A phenylalanine on one of the target's helices lay at the heart of this site, between a short exposed strand and a broad hydrophobic surface. The target was a Treponema protein annotated as containing a transcriptional coactivator p15 (PC4) C-terminal domain.

Its sequence, possibly just one domain of the protein: MKAKLTMYNHIGKLCEPNNGYTKEFNLVSWNNREPVYDIRTWNTDHTEWKEGITITHNEMCKFRKLSNDYFSAENTDEKLRSIYISFVSKLKNGSFDENLYNTLFEQLQKRFRRWKLESAIPVRLFQVCIDLLYVLSKDNQLLLQEDLEKIKTAKDEMYGLFMDLD

The starting minibinder, 67 residues long: DFEEDAARAFRIIKEAAKNGYISREQFKILFRILAPFADSDDDDDDEDQREFDFLYEAIRRDLREAR

Here is the predicted structure of the unmutated complex.
């Protein structure tokens, strides 16, 4: 038995049509229930649809906050810069802090995954990337041999990250 | 050729500093220019380090006033 549908609002399309179907973001009532936000793929006249996701008002409010925080360049740049400064301070004092480096690298990975969806990044984020590459490439006579091996590994990881931009 | 690579890198950086953003393609070009100097394990490390220092300081200087 086909679900009863009322399209309250057409909010917008999320992609170009493919074979007569388009992924859309809408406000929809299913079976005369309270309207919910809805993400799913529809044919042109909304008579056929594929499986999708419904989102309550409260869930959408949380989604908006999470999305805004995730995509905020200033917030991300401040966090990355702060971690970088802490890491470099310890490195200059003869200590390779693995926890700080791992945190920094994980945050850069998440940022680079976002780049695959974006055409450009803020220059200040690029600055963190080249600052880190530069500081890892400098001679550091205060480090023990085991820490020099950690620097070598970190440089390899950064190279791998930068090459993956393709 | 170092001089050609440096000129290309500086042109990209000056444009990016005006815009406040760098494209994925510009980043790839800059990294390909910088990577050989950063990954030096040979006896020529001193020359590569001097060239890396030169490029890095010039880039950092141009980016200081980025928007």
């Amino acid at each position: 038995m086909k679900a009863k549908l009322t399209m309250y609002n057409h909010i917008g399309k999320l992609c170009e049509p493919n074979n007569g179907y388009t992924k859309e973001f809408n406000l929809v009532s299913w079976n005369n229930r309270e309207p919910v936000y809805d993400i799913r793929t529809w044919n042109t006249d909304h008579t056929e649809w594929k499986e999708g996701i419904t989102i309550t008002h409260n869930e959408m409010c949380k989604f908006r906050k999470l999305s805004n925080d995730y995509f905020s360049a200033e917030n991300t740049d401040e966090k990355l810069r702060s971690i970088y400064i802490s890491f470099v301070s310890k490195l200059k004092n003869g200590s390779f802090d693995e926890n700080l480096y791992n945190t920094l690298f994980e945050q850069l990975q998440k940022r680079f995954r976002r780049w695959k969806l974006e055409s450009a990044i803020p220059v200040r984020l690029f600055q963190v990337c080249i600052d880190l590459l530069y500081v890892l490439s400098k001679d550091n006579q205060l480090l023990l041999q085991e820490d020099l091996e950690k620097i070598k590994t970190a440089k390899d990881e950064m190279y791998g990250l930068f090459m993956d931009l393709d | 050729d170092f001089e050609e690579d440096a000129a290309r890198a500086f042109r990209i950086i000056k444009e990016a500093a005006k815009n406040g953003y760098i494209s994925r393609e510009q980043f790839k070009i800059l990294f390909r220019i910088l990577a050989p100097f950063a990954d030096s394990d040979d006896d020529d490390d001193d020359e590569d380090q001097r060239e890396f220092d030169f490029l890095y300081e010039a880039i950092r200087r141009d980016l200081r006033e980025a928007r």

That phenylalanine, target Phe126, met binder residues Ile13, Ile22, Phe27, Leu30 and Leu63. The binder's short strand paired with the target's, while its second and third helices covered the neighbouring helical surface. All mutations were in the binder, and residue numbers above 67 always belong to the target. A script chose each set of mutations and applied it to the reference, the best design up to that point. None of these binders was made or assayed, so both the structures and the effects on binding are predictions.

The first variant combined Tyr21Ala, Ala35Gln and Leu63Phe. Tyr21 had lain along target Ala120, Ile121 and Pro122, the Ala35 backbone had hydrogen-bonded to Tyr159, and Leu63 had rested on Val123, Phe126 and Gln127. The variant was predicted to bind worse. Phe63 kept the same partners, but Ala21 hardly reached the target, and Gln35 leaned on Tyr159 while the backbone hydrogen bonds to that tyrosine disappeared. No single mutation could be blamed.

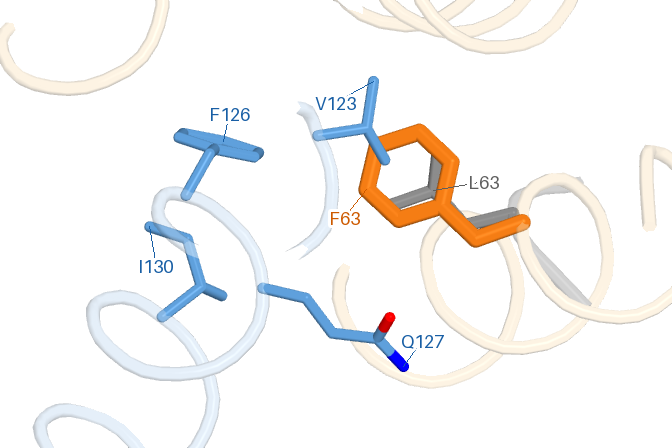
Leu63Phe, with the old side chain in gray, the new one in orange, and target Val123, Phe126, Gln127 and Ile130 in blue. These views use one predicted model apiece and draw its polar contacts as dashes; the discussion ignores those that don't recur across predictions.

Ser23Thr altered a strand residue that only grazed target Ser119 and Ala120. Predicted binding was essentially unchanged. Threonine stayed just as peripheral, so its extra methyl group probably had little to contact.

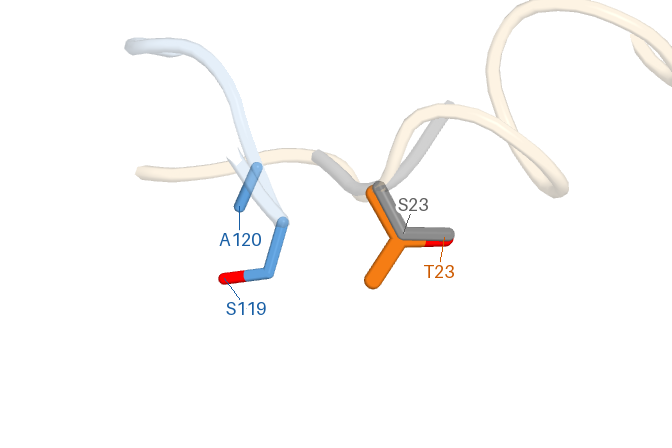
Ser23Thr beside target Ser119 and Ala120.

Next came Tyr21Ala, Leu34Met and Tyr56His. Tyr21 had covered the target strand, Leu34 had touched Ile130, and Tyr56, on the third helix, had spanned Ile130, Asp131 and Tyr134. Together the mutations were expected to hurt. His56 retained the hydrogen bond to Asp131, but neither it nor Met34 packed well against Ile130, suggesting a cost for uncovering that hydrophobic side chain.

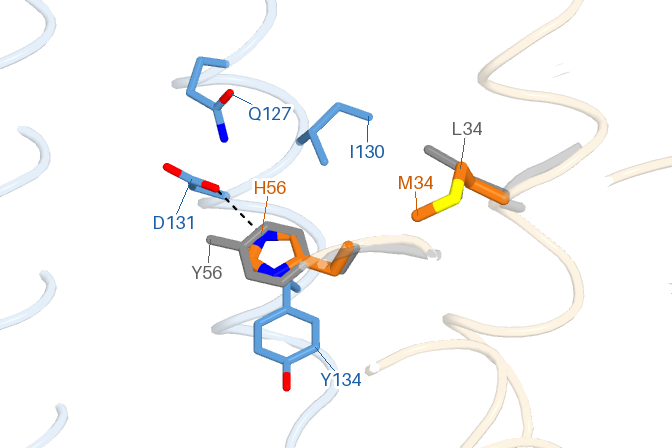
Tyr56His and Leu34Met near target Ile130, Asp131 and Tyr134.

Tyr21Ala was then tried alone, taking the ring off target Ala120, Ile121 and Pro122. It made little difference to predicted binding. Alanine only brushed the strand, so the ring appeared dispensable, and the earlier losses probably involved its companion mutations.

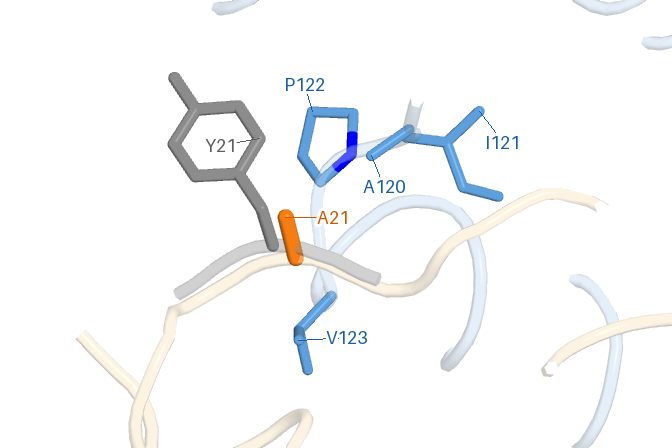
Tyr21Ala along target Ala120, Ile121, Pro122 and Val123.

Ile22Trp, Ala38Trp and Leu63Asn changed both ends of the interface. Ile22 had nestled against target Ile121 and Phe126, Ala38 against Leu133, and Leu63 against Val123, Phe126 and Gln127. This design was predicted to bind far worse. Trp22 lost the packing against Ile121, Asn63 gave up leucine's hydrophobic contacts, and binder Gly20 lost its backbone bond to Val123. Although Trp38 reached Met158 and Tyr159, disruption around Phe126 may have outweighed any gain.

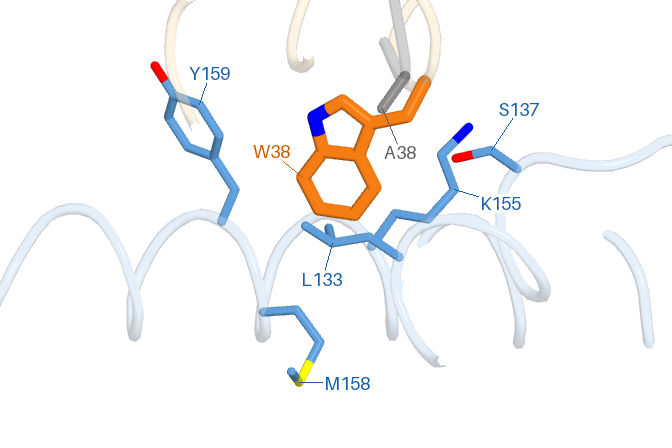
Ala38Trp among target Leu133, Lys155, Met158 and Tyr159.

Another variant carried Ser23Glu, Lys28Arg and Phe52His. Ser23 had been marginal, Lys28 had touched target Leu165 and formed a salt bridge with Asp166, and Phe52 had covered Leu133, Tyr134 and Ser137. The prediction was for worse binding. Arg28 preserved the salt bridge but left Leu165, and His52 found no lasting partner. Lost nonpolar contact was a plausible cause.

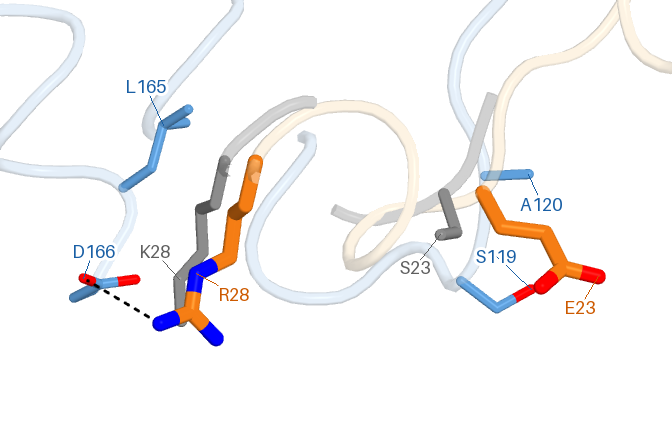
Lys28Arg and Ser23Glu with target Ser119, Ala120, Leu165 and Asp166.

Ile13Thr, Leu30Val and Ala38Val followed. Ile13 and Leu30 had both leaned on target Phe126, while Ala38, at the end of the second helix, had met Leu133. The combination was predicted to bind better and became the reference. Val30 and Val38 kept those partners, Thr13 drew back, and binder Phe31 gained contact with Leu133. Valine may have filled the space beside Leu133 more fully, though the contacts did not clearly explain the gain.

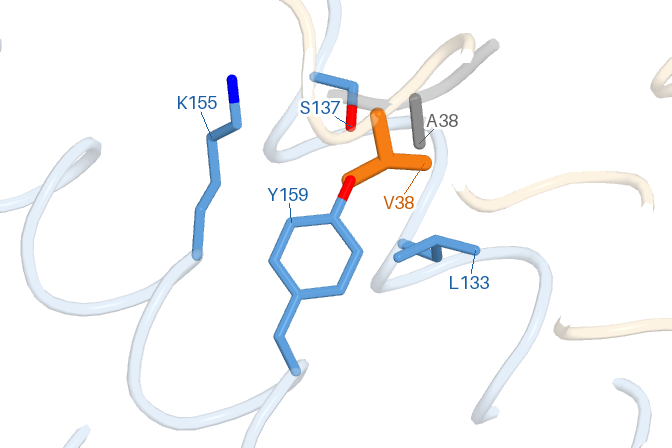
Ala38Val beside target Leu133, Ser137, Lys155 and Tyr159.

Ala17Val, Asp53Ala and Leu63Phe were introduced together. Ala17 had skimmed target Val123, Asp53 had hydrogen-bonded to Tyr134 and paired with Lys138, and Leu63 had contacted Phe126 and Gln127. These mutations were expected to hurt. Phe63 added contact with Val123, but Ala53 could make neither of the carboxylate's polar interactions, which seemed the likeliest cost.

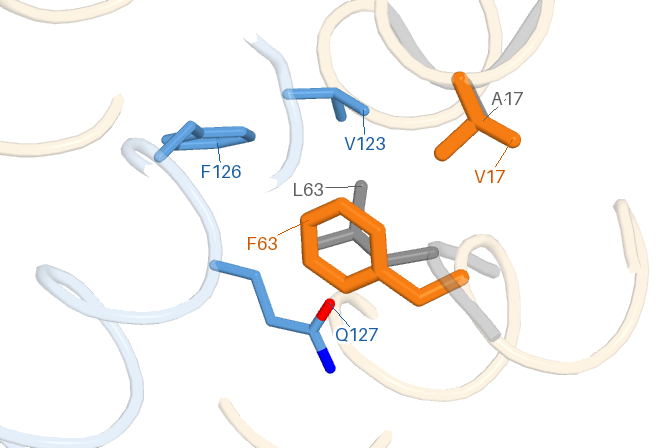
Leu63Phe and Ala17Val near target Val123, Phe126 and Gln127.

The next set was Gly20Pro, Ile22Tyr and Ala35Asn. Gly20 and Ile22 had made backbone hydrogen bonds to target Val123 and Ile121, respectively, and Ala35 had lightly touched Tyr159. Predicted binding was far worse. The binder could not be placed reliably, leaving no new contacts to interpret. Proline restricts the backbone and lacks an amide hydrogen, so it may have upset the strand pairing, perhaps compounded by the bulky Tyr22.

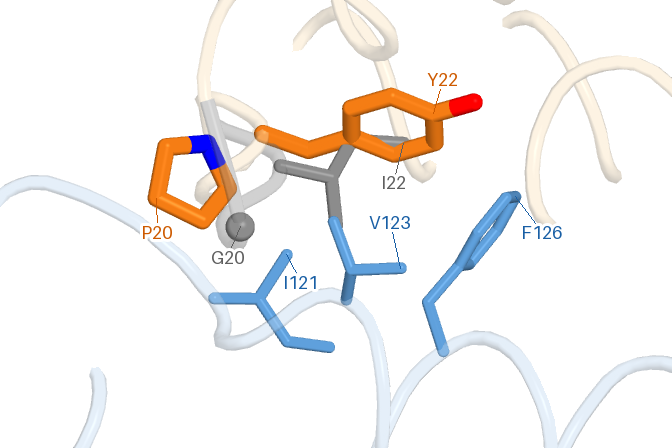
Ile22Tyr and Gly20Pro with target Ile121, Val123 and Phe126.

Tyr21His, Val38Ile and Ile59Lys replaced the ring lying on the target strand, the valine against Leu133 and an isoleucine at the edge of Ile130. The resulting variant was predicted to bind far worse. His21 kept the tyrosine's contacts, Ile38 switched its backbone bond from Lys155 to Ser137, and Lys59 had no stable partner on the target. These shifts hardly explained so large a loss; possibly the charge at 59 disturbed the binder's own packing.

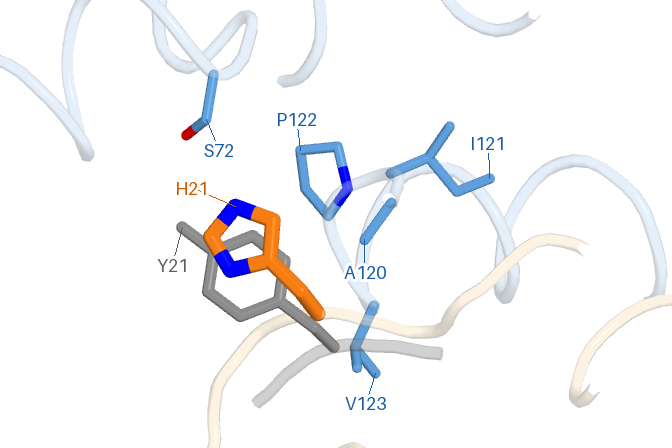
Tyr21His against target Ala120, Ile121, Pro122 and Val123.

Lys28Leu changed a second-helix residue that, in this reference, rested on target Leu165 without its original salt bridge. The mutation was expected to help and was carried forward. Leu28 packed against Leu165 and Asp166, while binder Arg32 formed a salt bridge to Asp166. Leucine probably suited the nonpolar patch better, with the charge supplied from one helical turn away.

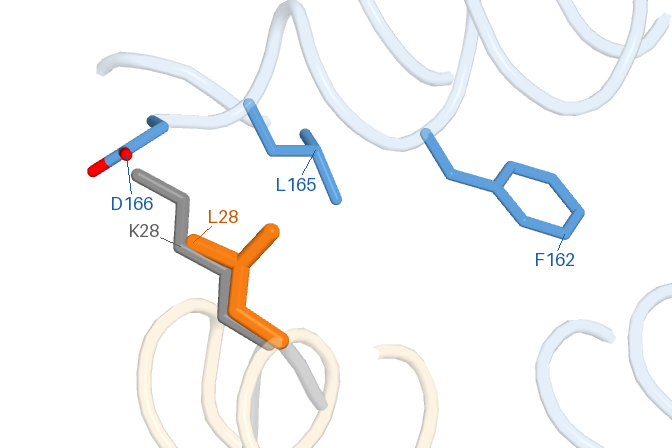
Lys28Leu beside target Phe162, Leu165 and Asp166.

Tyr56His, now alone, replaced the ring lying across target Ile130, Asp131 and Tyr134. The variant was predicted to bind about as well as the reference, which stayed in place. Histidine kept that packing and the hydrogen bond to Asp131, so a smaller polar ring apparently sufficed, at least with binder Leu34 present.

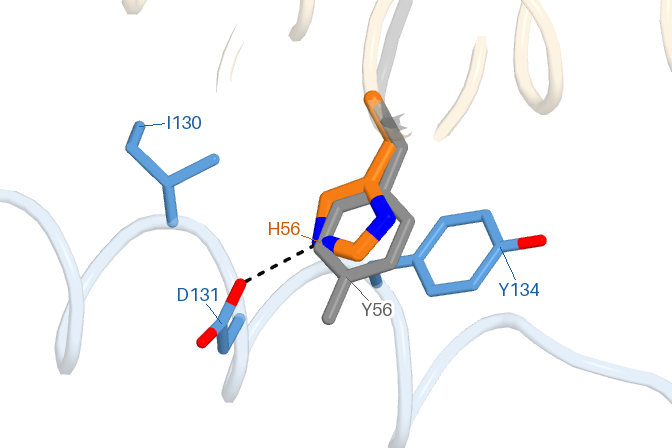
Tyr56His against target Ile130, Asp131 and Tyr134.

Gly20Leu, Ile22Tyr and Arg64Gln came next. Gly20 had bonded to the backbone of target Val123, Ile22 had packed against Ile121 and Phe126, and Arg64 had grazed Arg124. Worse binding was predicted. The backbone pairing survived, but Tyr22 shifted its packing from Ile121 to Val123, as tryptophan had, and the binder's second helix lost contacts with Cys129 and Ile130. A large ring here may have nudged that helix out of position.

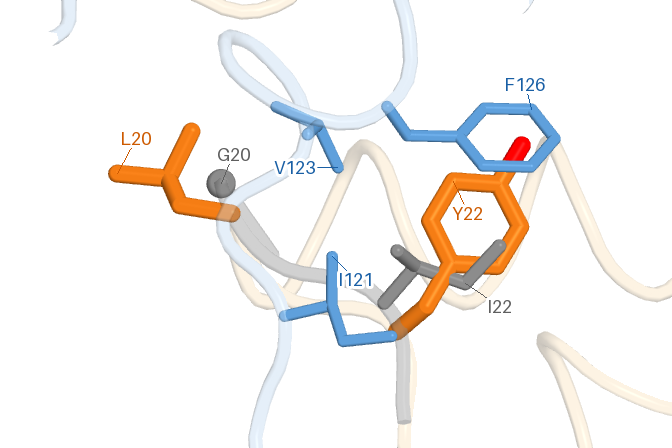
Ile22Tyr and Gly20Leu near target Ile121, Val123 and Phe126.

Ser23Leu, Ser40Arg and Gln49Glu fell in the binder's strand, a loop and the third helix. Ser23 had just reached target Ser119, Ser40 had made no persistent contact, and Gln49 had hydrogen-bonded to Lys138. Predicted binding stayed about level, and none of the three was retained. Leu23 settled against Ala120, Arg40 brushed Lys155, and Glu49 formed a salt bridge with Lys138. Such contacts at the rim may have been worth little, or been offset by binder Phe27 leaving Ile121.

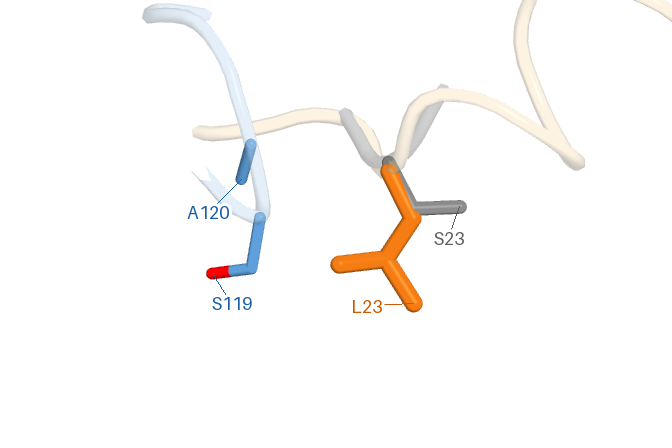
Ser23Leu beside target Ser119 and Ala120.

Ile22Val trimmed one carbon from the side chain facing target Ile121 and Phe126. It was expected neither to help nor to hurt, and the reference kept isoleucine. Valine preserved the packing and the backbone bond, suggesting that a compact, beta-branched residue, well suited to a strand, was enough.

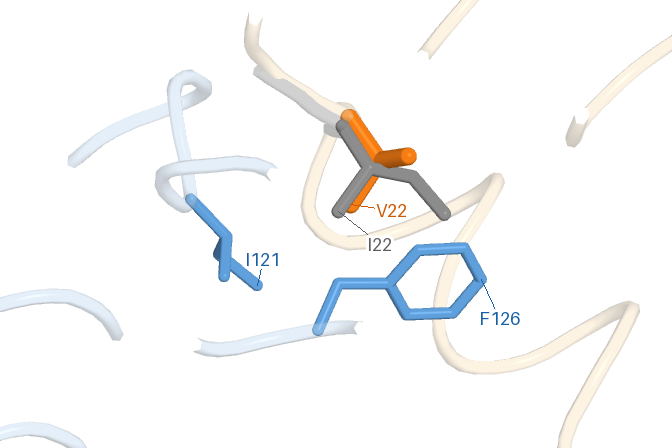
Ile22Val against target Ile121 and Phe126.

Tyr56Gln put a flexible amide in place of the ring that had covered target Ile130, Asp131 and Tyr134 and hydrogen-bonded to Asp131. With this one mutation, the design was predicted to bind far worse. Gln56 held on to Tyr134 alone, while binder Leu34 lost its packing on Ile130 and Asp53 its hydrogen bond to Tyr134. Since histidine had been tolerated in the same reference, a flat ring probably mattered here, both covering the target helix and supporting neighbouring contacts.

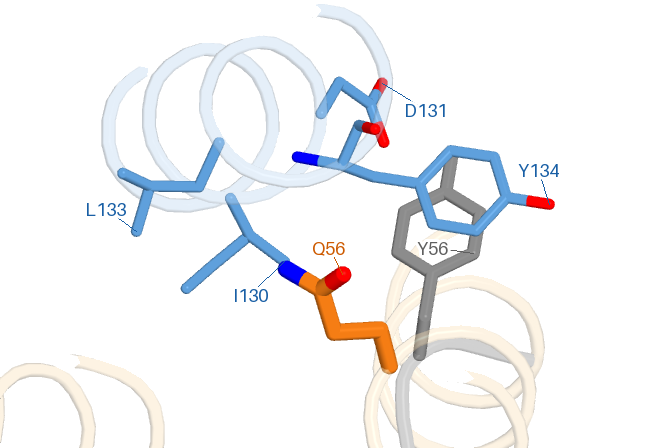
Tyr56Gln near target Ile130, Asp131, Leu133 and Tyr134.

Ile22Val returned alongside Arg24Thr and Phe31Val. Ile22 had faced target Ile121 and Phe126, Arg24 had rested on Leu165, and Phe31 had sat among Leu133, Tyr159, Phe162 and Met163. This variant was predicted to bind better and took over as the reference. Thr24 made a backbone hydrogen bond with Ser119 and packed against Ser119, Ile121 and Leu165. Val22 kept its partners, and Val31 gave up only Met163, which binder Leu28 and Arg32 picked up. Because Ile22Val alone had been neutral, the gain probably involved one or both of the other mutations, whose smaller side chains may have let the second helix sit more closely.

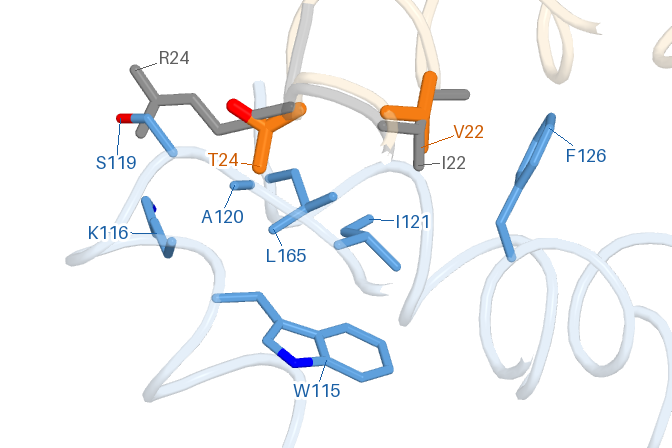
Arg24Thr and Ile22Val among target Ser119, Ile121, Phe126 and Leu165.

Tyr21Ala was tried again in this reference, where the ring only skimmed the target from Ala120 to Val123. No appreciable change in binding was predicted, and tyrosine stayed. Alanine was similarly distant, again suggesting that this side chain contributed little.

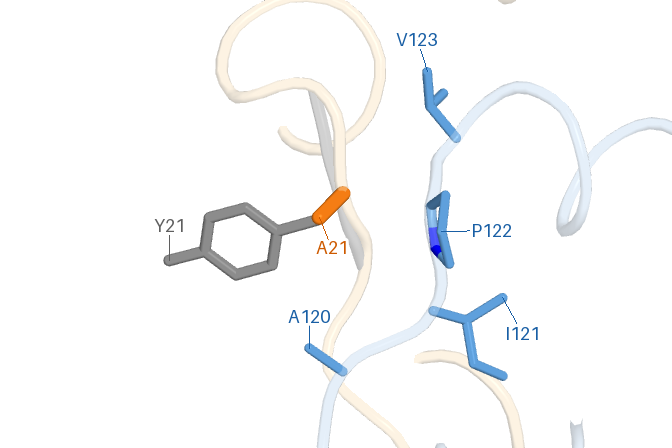
Tyr21Ala beside target Ala120, Ile121, Pro122 and Val123.

The best design overall carried Ile13Thr, Ile22Val, Arg24Thr, Lys28Leu, Leu30Val, Phe31Val and Ala38Val. It was predicted to bind far better than the starting minibinder, with a confidently modelled interface.

Its sequence: DFEEDAARAFRITKEAAKNGYVSTEQFLIVVRILAPFVDSDDDDDDEDQREFDFLYEAIRRDLREAR

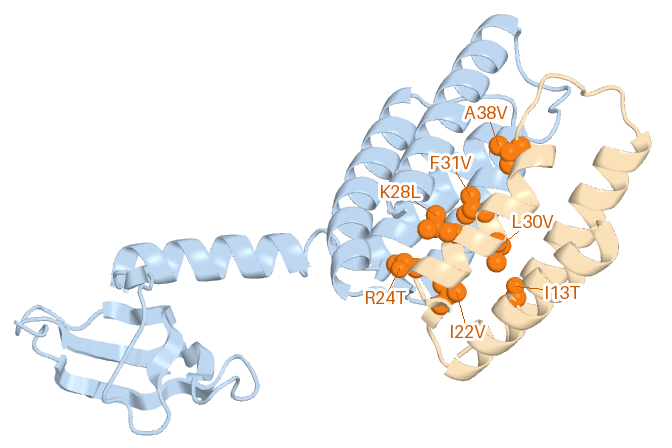
The whole final complex, with the target in pale blue, the binder in pale orange, and the side chains that differ from the start as orange spheres.

Taken together, the predictions favored a binder that paired its backbone with target Val123, Ile121 and Ser119, through Gly20, a valine or isoleucine at 22, and Thr24. Along the second helix they favored a nonpolar face: Phe27, never mutated, against target Phe126 and Phe162, leucine at 28 against Leu165, valines at 30, 31 and 38, and Leu34 over Ile130, with Arg32 alongside to meet Asp166. Those valines and Thr24 arrived in combinations, so their individual worth remained uncertain. On the third helix, the clearest preference was for a hydrogen-bonding ring at 56, with less direct support for Phe52 against Tyr134, Asp53 near Lys138 and Leu63 beside Phe126.

Binder positions 21 and 23 appeared forgiving. The clearest thing to avoid was exchanging the ring at 56 for glutamine. Proline or leucine at 20, large aromatics at 22, histidine at 52, alanine at 53, lysine at 59 and replacements for Leu63 also deserved caution, as each appeared only in variants predicted to bind worse, though always with other mutations.